The target is the DNA polymerase beta domain protein region from Caldalkalibacillus thermarum.

Target sequence: MAFDPHFSGLSPRFVDQLKTYCAANKKVKKVILFGSRARGEHRQTSDIDLAIETEQASHSQQNLIEDAIREIPTPLKVDVLFVDRLENEDLIGDIMREGVVIYDQGETSPQT

Starting minibinder sequence: DEELEELIERFIRMLKIFIRMLENISEEDEEDEIRAAIAWMAIMTKSSLEDLIEYLEREEEEQ

Here is the predicted structure of the unmutated complex.
Amino acid sequence: MAFDPHFSGLSPRFVDQLKTYCAANKKVKKVILFGSRARGEHRQTSDIDLAIETEQASHSQQNLIEDAIREIPTPLKVDVLFVDRLENEDLIGDIMREGVVIYDQGETSPQT
Amino acid sequence: DEELEELIERFIRMLKIFIRMLENISEEDEEDEIRAAIAWMAIMTKSSLEDLIEYLEREEEEQ
């Protein structure tokens, strides 16, 4: 199931840079696009909503991952949350159902 | 110049984040964490330099 950044209105450059950073950081397991862009209900100016699954990352390390991702160049606001920190099971379920996986460490990236 | 000031401010934020990454390297995962910080810094530096070069070339043509 290949992610198509044009469907979600995301810049291919942004997606490529995000995946490059994530591939270099073994604590990042999965990055999931959710919210209006995942549902196809977005406007051109809609925020980029990302849910991140980490493994063996402290809260301090997660904060650094968040800050690193939010600084990747884009004119859009990037909102980040961590699945590991979520307490609301309904929200976690919604993210998993509607979300579009942008990066998954367990899957091979397409060859360039 | 408002555009140049924004480029500088972004670069400073980038440097502050990089310093935080280096200050928070764990002994357990030192090699992997350094590699991640360097990869991120490379991405950000390339982007910042491209933007700065584009700005300077526009200023040159306007003169």

All structures and binding outcomes here are computational estimates, and none has been measured.

The first mutant of the binder is p.Glu50Arg. Glu50, on the binder's second helix, forms a salt bridge with target Arg13. For binding to the target, the mutation is predicted to be detrimental, so the starting design remains the incumbent, the best design so far. The mutant cannot be placed reliably on the target. Reversing the charge probably turns an attraction to Arg13 into a repulsion.

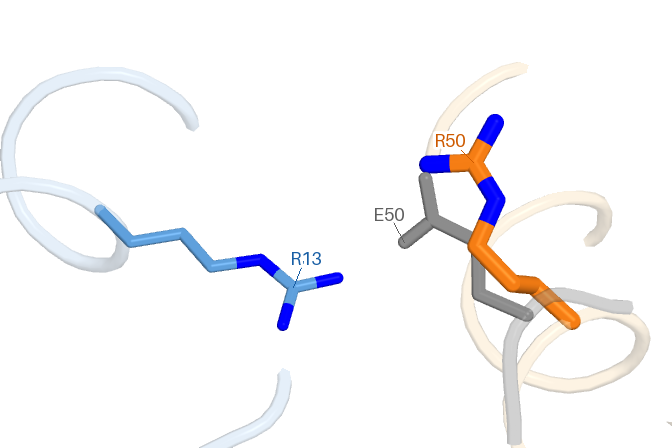
Binder p.Glu50Arg is overlaid on the earlier pose beside target Arg13, with the old side chain gray, the new one orange and the target blue. Here and below, any dashes link polar atoms that lie close in one sampled model; the discussion ignores those that don't recur across predictions.

Next comes p.Trp40Phe/p.Gln63Asn. Binder Trp40, in helix 2, rests against target Tyr21 and Ala68 and hydrogen-bonds to the Ala68 backbone, while the binder's terminal Gln63 has no lasting contact. This mutant is expected to bind far less avidly than the incumbent. Its pose is uncertain. Phenylalanine is smaller and lacks the indole NH that donates the hydrogen bond, a plausible cause, although the two mutations are not separated.

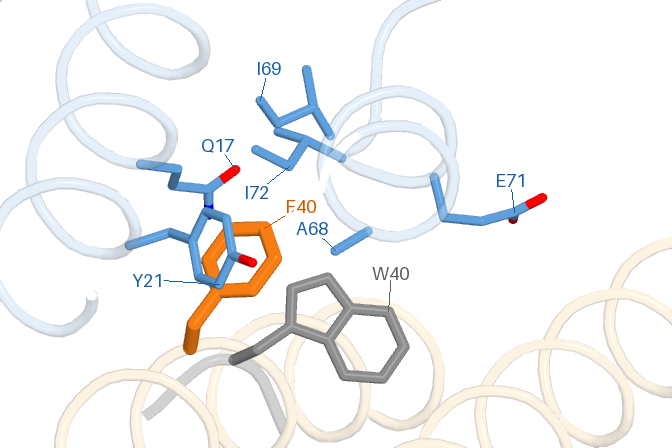
Binder p.Trp40Phe is overlaid on the earlier pose among target residues including Tyr21, Ala68 and Glu71.

In p.Glu33Asp/p.Trp40Phe, the same ring swap accompanies a shortening of binder Glu33, which hydrogen-bonds from helix 2 to target Gln61. In the computational screen, the pair is predicted to weaken binding greatly. Again no dependable pose emerges. Two large losses sharing one mutation suggest that the tryptophan matters.

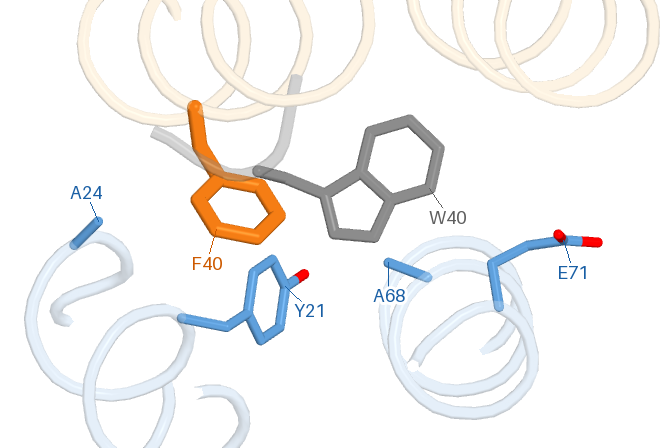
Binder p.Trp40Phe is shown with target Tyr21, Ala24, Ala68 and Glu71.

The mutant p.Ser26Asn/p.Arg35Glu alters binder Ser26, a loop residue grazing target Gln61, and binder Arg35, a helix 2 residue grazing target Ala24. If the binder acquires both, the complex is predicted to be less stable. Its geometry is unresolved, and such faint original contacts do not explain the loss.

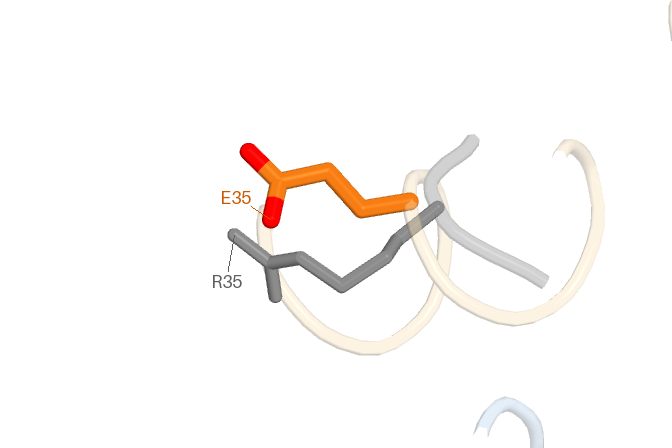
Binder p.Arg35Glu is overlaid on the earlier pose, with no target residue near enough to draw.

Now consider p.Met41Phe/p.Ala42Ile, at two helix 2 positions that make no consistent contact with the target. The predicted direction for binding is upward, and this mutant becomes the incumbent. Neither new side chain engages the target, and binder Arg35 now lies near the like-charged target Lys26, so the contacts do not account for the gain. Larger hydrophobic residues may steady the binder's own fold.

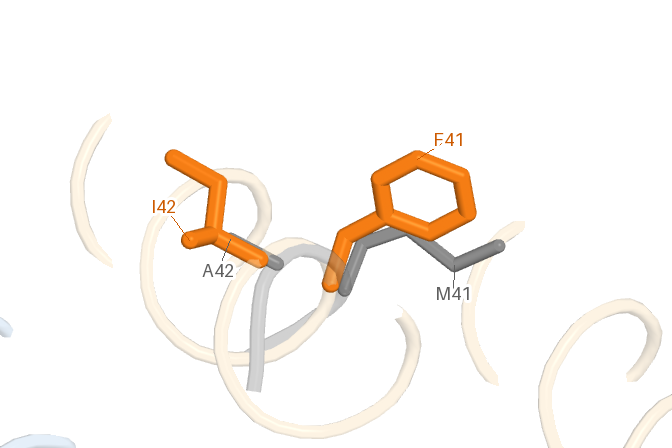
Binder p.Met41Phe/p.Ala42Ile is shown with no target residue in drawing range.

In p.Ser26Ala/p.Met44Phe, the loop serine that brushes target Gln61 changes along with binder Met44, which in the incumbent packs from helix 2 against target Glu71, Ile72 and Pro73. For modelled binding, the combination is strongly detrimental. Without a trustworthy pose, this mutant alone cannot tell us which mutation is responsible.

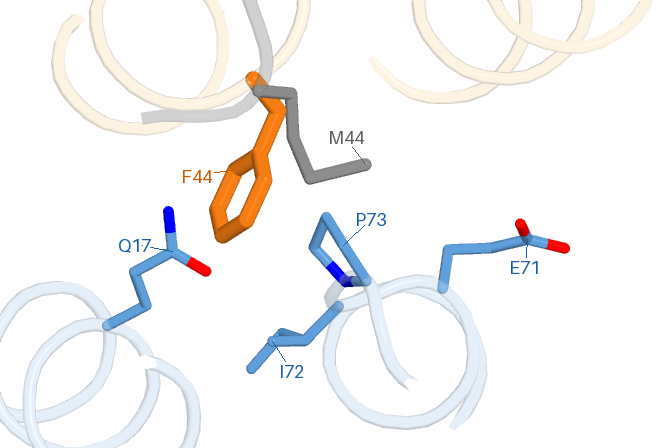
Binder p.Met44Phe is shown with target Gln17, Glu71, Ile72 and Pro73.

The single mutant p.Met44Phe replaces that same methionine while keeping the serine. It is expected to bind less avidly than the incumbent. The ring reaches target Gln17, Ile72 and Pro73 but leaves Glu71. Although helix 1 gains contacts, binder Trp40 loses its hydrogen bond and binder Ile43 leaves target Tyr21, suggesting that the rigid ring displaces its neighbours. The loss is smaller than the double mutant's, so p.Ser26Ala apparently adds a cost of its own.

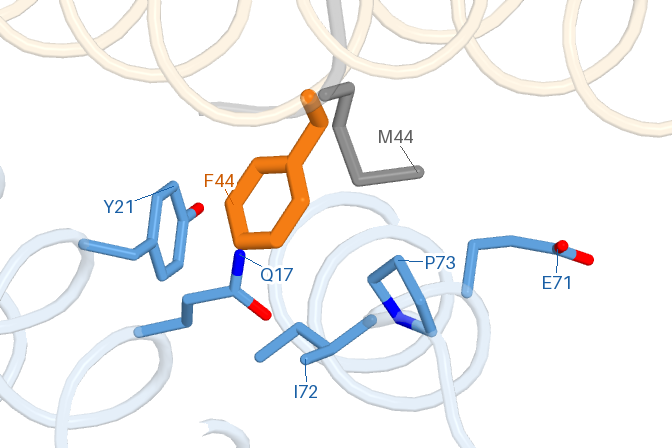
Binder p.Met44Phe is shown with target Gln17, Tyr21, Glu71, Ile72 and Pro73.

With p.Met44Leu/p.Glu50Ser, both the methionine lying on target residues 71 to 73 and the acid paired with target Arg13 change. The screen predicts weaker binding. Binder Leu44 retains only target Pro73, and binder Ser50 finds no regular partner. Reduced packing and the missing salt bridge may both contribute.

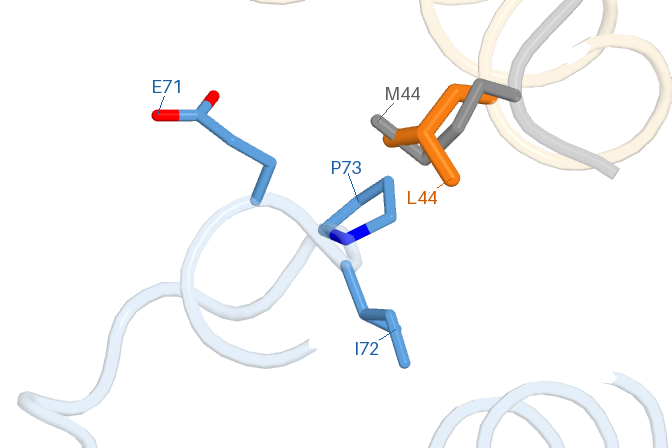
Binder p.Met44Leu is shown with target Glu71, Ile72 and Pro73.

Taken alone, p.Glu33Asp removes one methylene from the acid that hydrogen-bonds to target Gln61. With this mutation, the complex is computed to be more stable, and the mutant becomes the incumbent. Binder Asp33 forms a salt bridge with target Lys27, and binder Asn24 regains a hydrogen bond to target Ser60. The shorter acid seems better placed for the lysine. This also points to p.Trp40Phe as the liability when the two were combined.

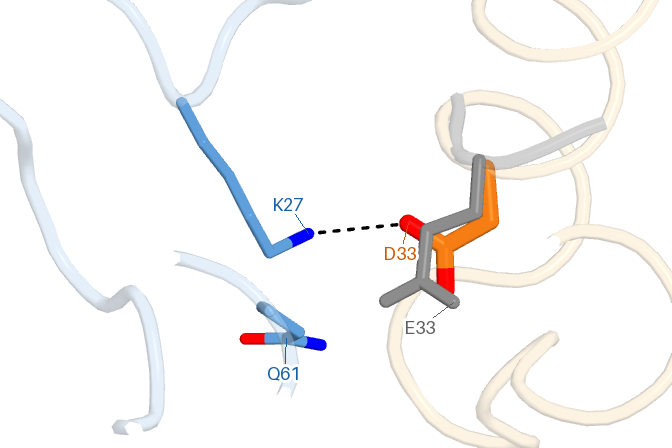
Binder p.Glu33Asp is shown with target Lys27 and Gln61.

The mutation p.Arg35Glu reverses the charge of a binder residue that skims target Ala24. Predicted binding moves in neither direction to any real extent, and the incumbent stays. Glu35 only grazes target Ala24 and Lys26. Binder Ser47 trades a hydrogen bond with target Arg13 for one with target Gln17, and binder Arg10 leaves target Pro73. Position 35 is probably too peripheral to matter much, which casts suspicion on p.Ser26Asn in the earlier pair, though the background differed.

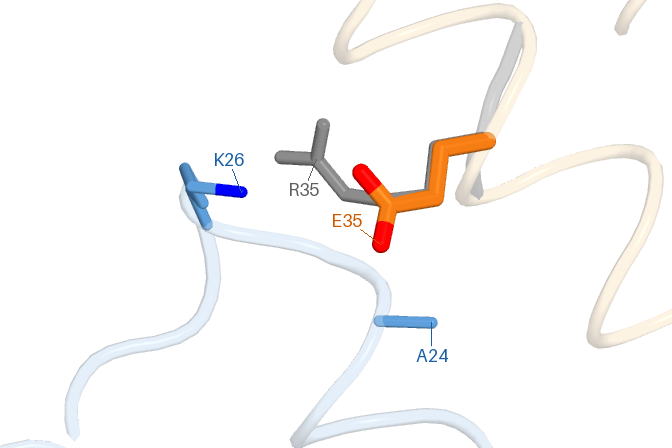
Binder p.Arg35Glu is shown with target Ala24 and Lys26.

In p.Asp33Asn/p.Ile43Val, the partner of target Lys27 becomes an amide, and binder Ile43, packed from helix 2 against target Gln17, Thr20 and Tyr21, loses a carbon. For binding, the pair is predicted to be highly detrimental. No convincing pose is found. Loss of charge at 33, shorter reach at 43, or both could be responsible.

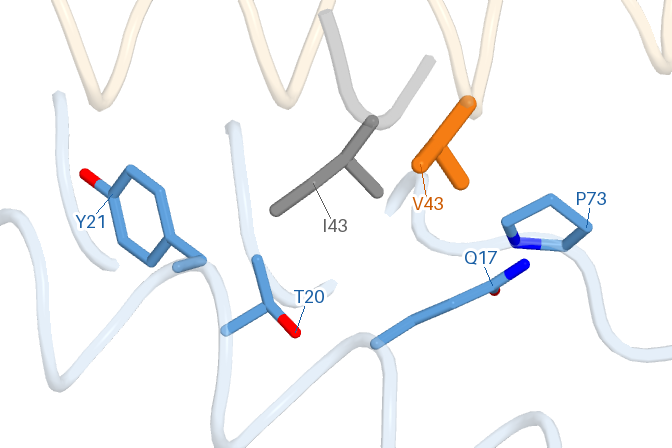
Binder p.Ile43Val is shown with target Gln17, Thr20, Tyr21 and Pro73.

The mutant p.Ala36Met/p.Ala39Leu enlarges two helix 2 alanines: Ala36 sits against target Asn25, and Ala39 just reaches target Ala24. It is expected to bind far less avidly than the incumbent. Met36 contacts target Tyr21, Ala24 and Asn25, and Leu39 contacts Ala24. However, binder Asp33, Ile43 and Met44 lose target Lys27, Tyr21 and Glu71, respectively. The added bulk probably wedges the helix away, so new local contacts come at the expense of established ones.

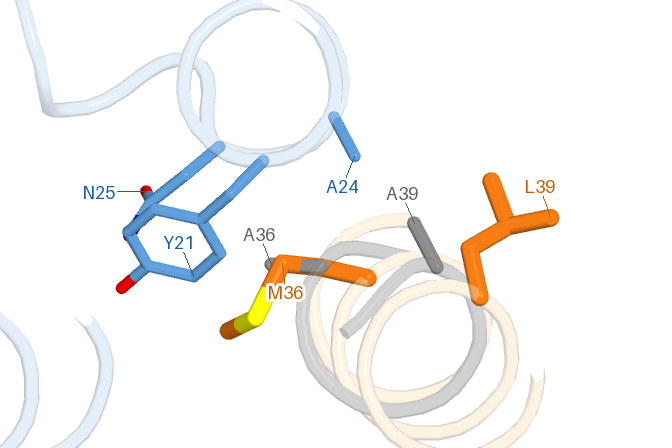
Binder p.Ala36Met/p.Ala39Leu is shown with target Tyr21, Ala24 and Asn25.

Next, p.Glu50Tyr puts an aromatic ring in place of the acid bridging to target Arg13. The calculation predicts that this weakens binding. Tyr50 holds no stable contact, binder Ser47 loses its backbone hydrogen bond with target Arg13, and binder Arg10 slips off target Pro73. A neutral ring apparently cannot stand in for the charge pair.

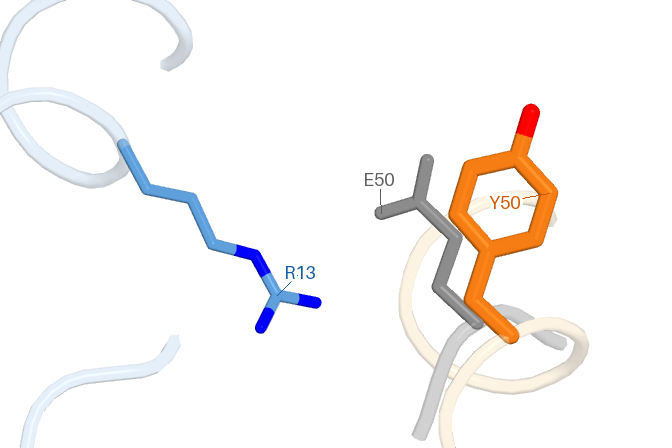
Binder p.Glu50Tyr is shown with target Arg13.

Both mutations in p.Arg10Lys/p.Glu50Asp preserve charge. Binder Arg10, in helix 1, lies against target Pro73, while Glu50 pairs with target Arg13. Assuming the binder acquires both, the modelled complex is less stable. Asp50 keeps the salt bridge, but Lys10 makes no persistent contact. Binder Met44 loses target Ile72 and Pro73, and binder Ser47 loses its backbone bond with target Arg13. Side-chain length and shape seem to count alongside charge, though the two effects are not separated.

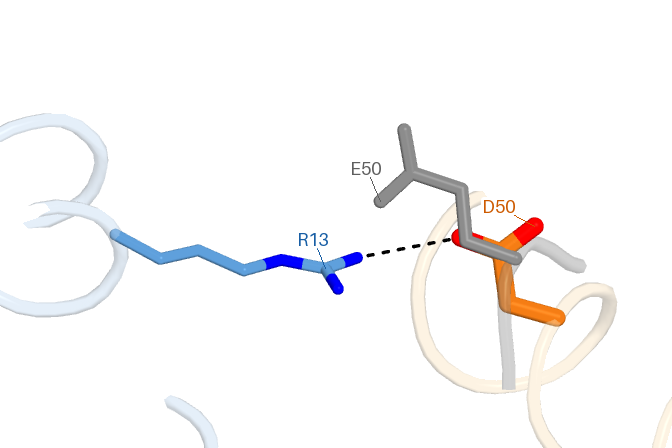
Binder p.Glu50Asp is shown with target Arg13.

In p.Asn24Thr/p.Asp33Gln, the original binder Asn24, in helix 1, hydrogen-bonds to target Ser60 and touches target Leu64, while binder Asp33 pairs with target Lys27. The direction of predicted binding is steeply downward. Thr24 keeps only the Leu64 contact, and Gln33 merely brushes target Gln61. Binder Arg10 and Ser47 also lose contacts. Removing polar links from both helices probably loosens this end of the interface.

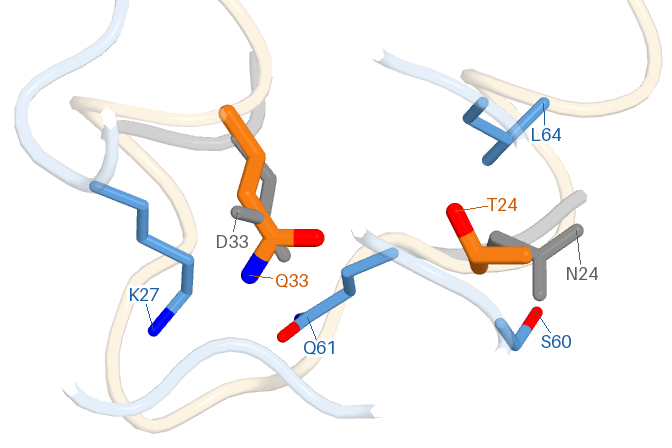
Binder p.Asn24Thr/p.Asp33Gln is shown with target Lys27, Ser60, Gln61 and Leu64.

The mutation p.Arg10Met exchanges the binder arginine resting on target Pro73 for an uncharged, flexible chain. Its computed effect on binding is detrimental. Met10 does not settle on the target, binder Arg13 stops packing against target Glu71, and binder Met44 loses target Ile72 and Pro73. The lysine mutant loses those same Met44 contacts, so arginine at 10 may help hold this patch together.

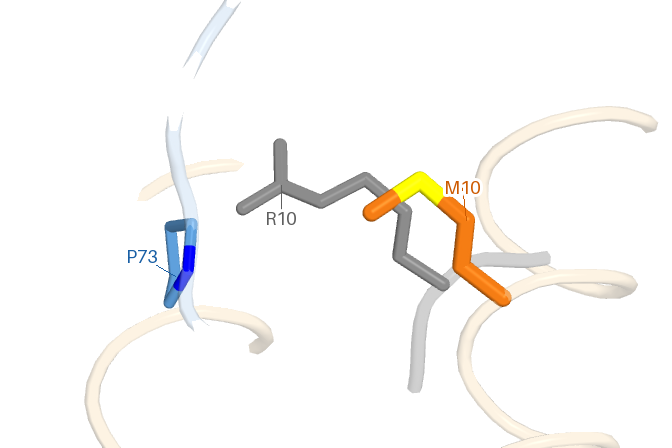
Binder p.Arg10Met is shown with target Pro73.

In p.Ile43Leu/p.Glu62Asn, the binder isoleucine against target Gln17, Thr20 and Tyr21 changes its branching, and binder Glu62, which has no regular target partner, loses its charge. This mutant is expected to bind more avidly than the incumbent and replaces it. Leu43 keeps target Gln17 and Thr20, Asn62 remains unengaged, and binder Trp40 gains packing against target Glu71. Leucine may let the helix seat more comfortably, but neither mutation is tested alone.

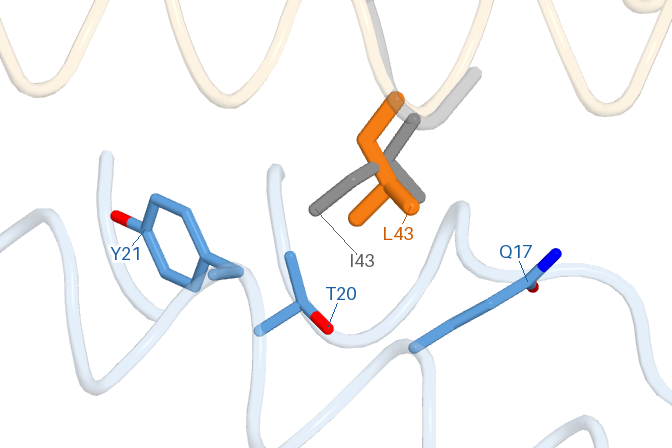
Binder p.Ile43Leu is shown with target Gln17, Thr20 and Tyr21.

The best design overall carries p.Glu33Asp/p.Met41Phe/p.Ala42Ile/p.Ile43Leu/p.Glu62Asn. It is predicted to bind far better than the starting design, and its interface is modelled with confidence.

Final sequence: DEELEELIERFIRMLKIFIRMLENISEEDEEDDIRAAIAWFILMTKSSLEDLIEYLEREEENQ

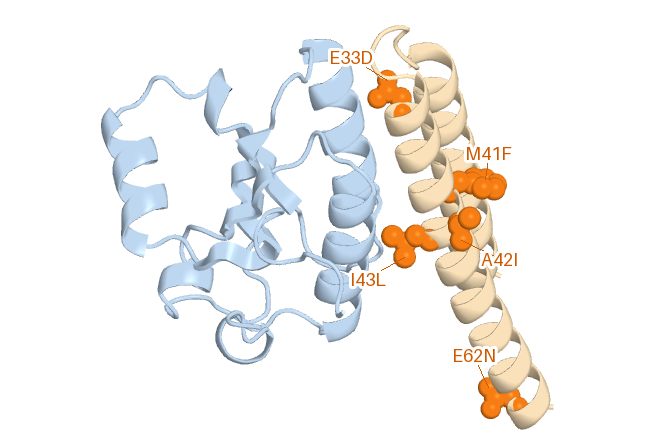
The final complex has the target in pale blue, the binder in pale orange and the side chains that differ from the start as orange spheres.

Against this target, the predictions favor a closely fitted hydrophobic face on binder helix 2. Tryptophan at 40 packs against target Tyr21, Ala68 and Glu71 and donates a hydrogen bond to the backbone. Leucine at 43 meets target Gln17 and Thr20, and flexible methionine at 44 meets target Ile72 and Pro73. Binder positions 36 and 39 are best kept small, while Phe41 and Ile42 are favored as a pair without engaging the target.

Around that face, the predictions favor complementary polar groups. Binder Asp29, Asp32 and Asp33 pair with the target loop bearing Lys26 and Lys27, and binder Glu50 and Asp51 pair with target Arg13, supported by hydrogen bonds from binder Ser47. On helix 1, binder Arg13 and Arg20 bridge to target Glu71 and Asp67, binder Arg10 covers target Pro73, and binder Asn24 bonds to target Ser60.

The predictions argue against phenylalanine at binder position 44, methionine at 10 and removal of the acid at 50. On the less direct evidence of paired mutations, they also discourage shrinking Trp40, neutralizing Asp33, replacing Ser26 and enlarging Ala36 and Ala39 together.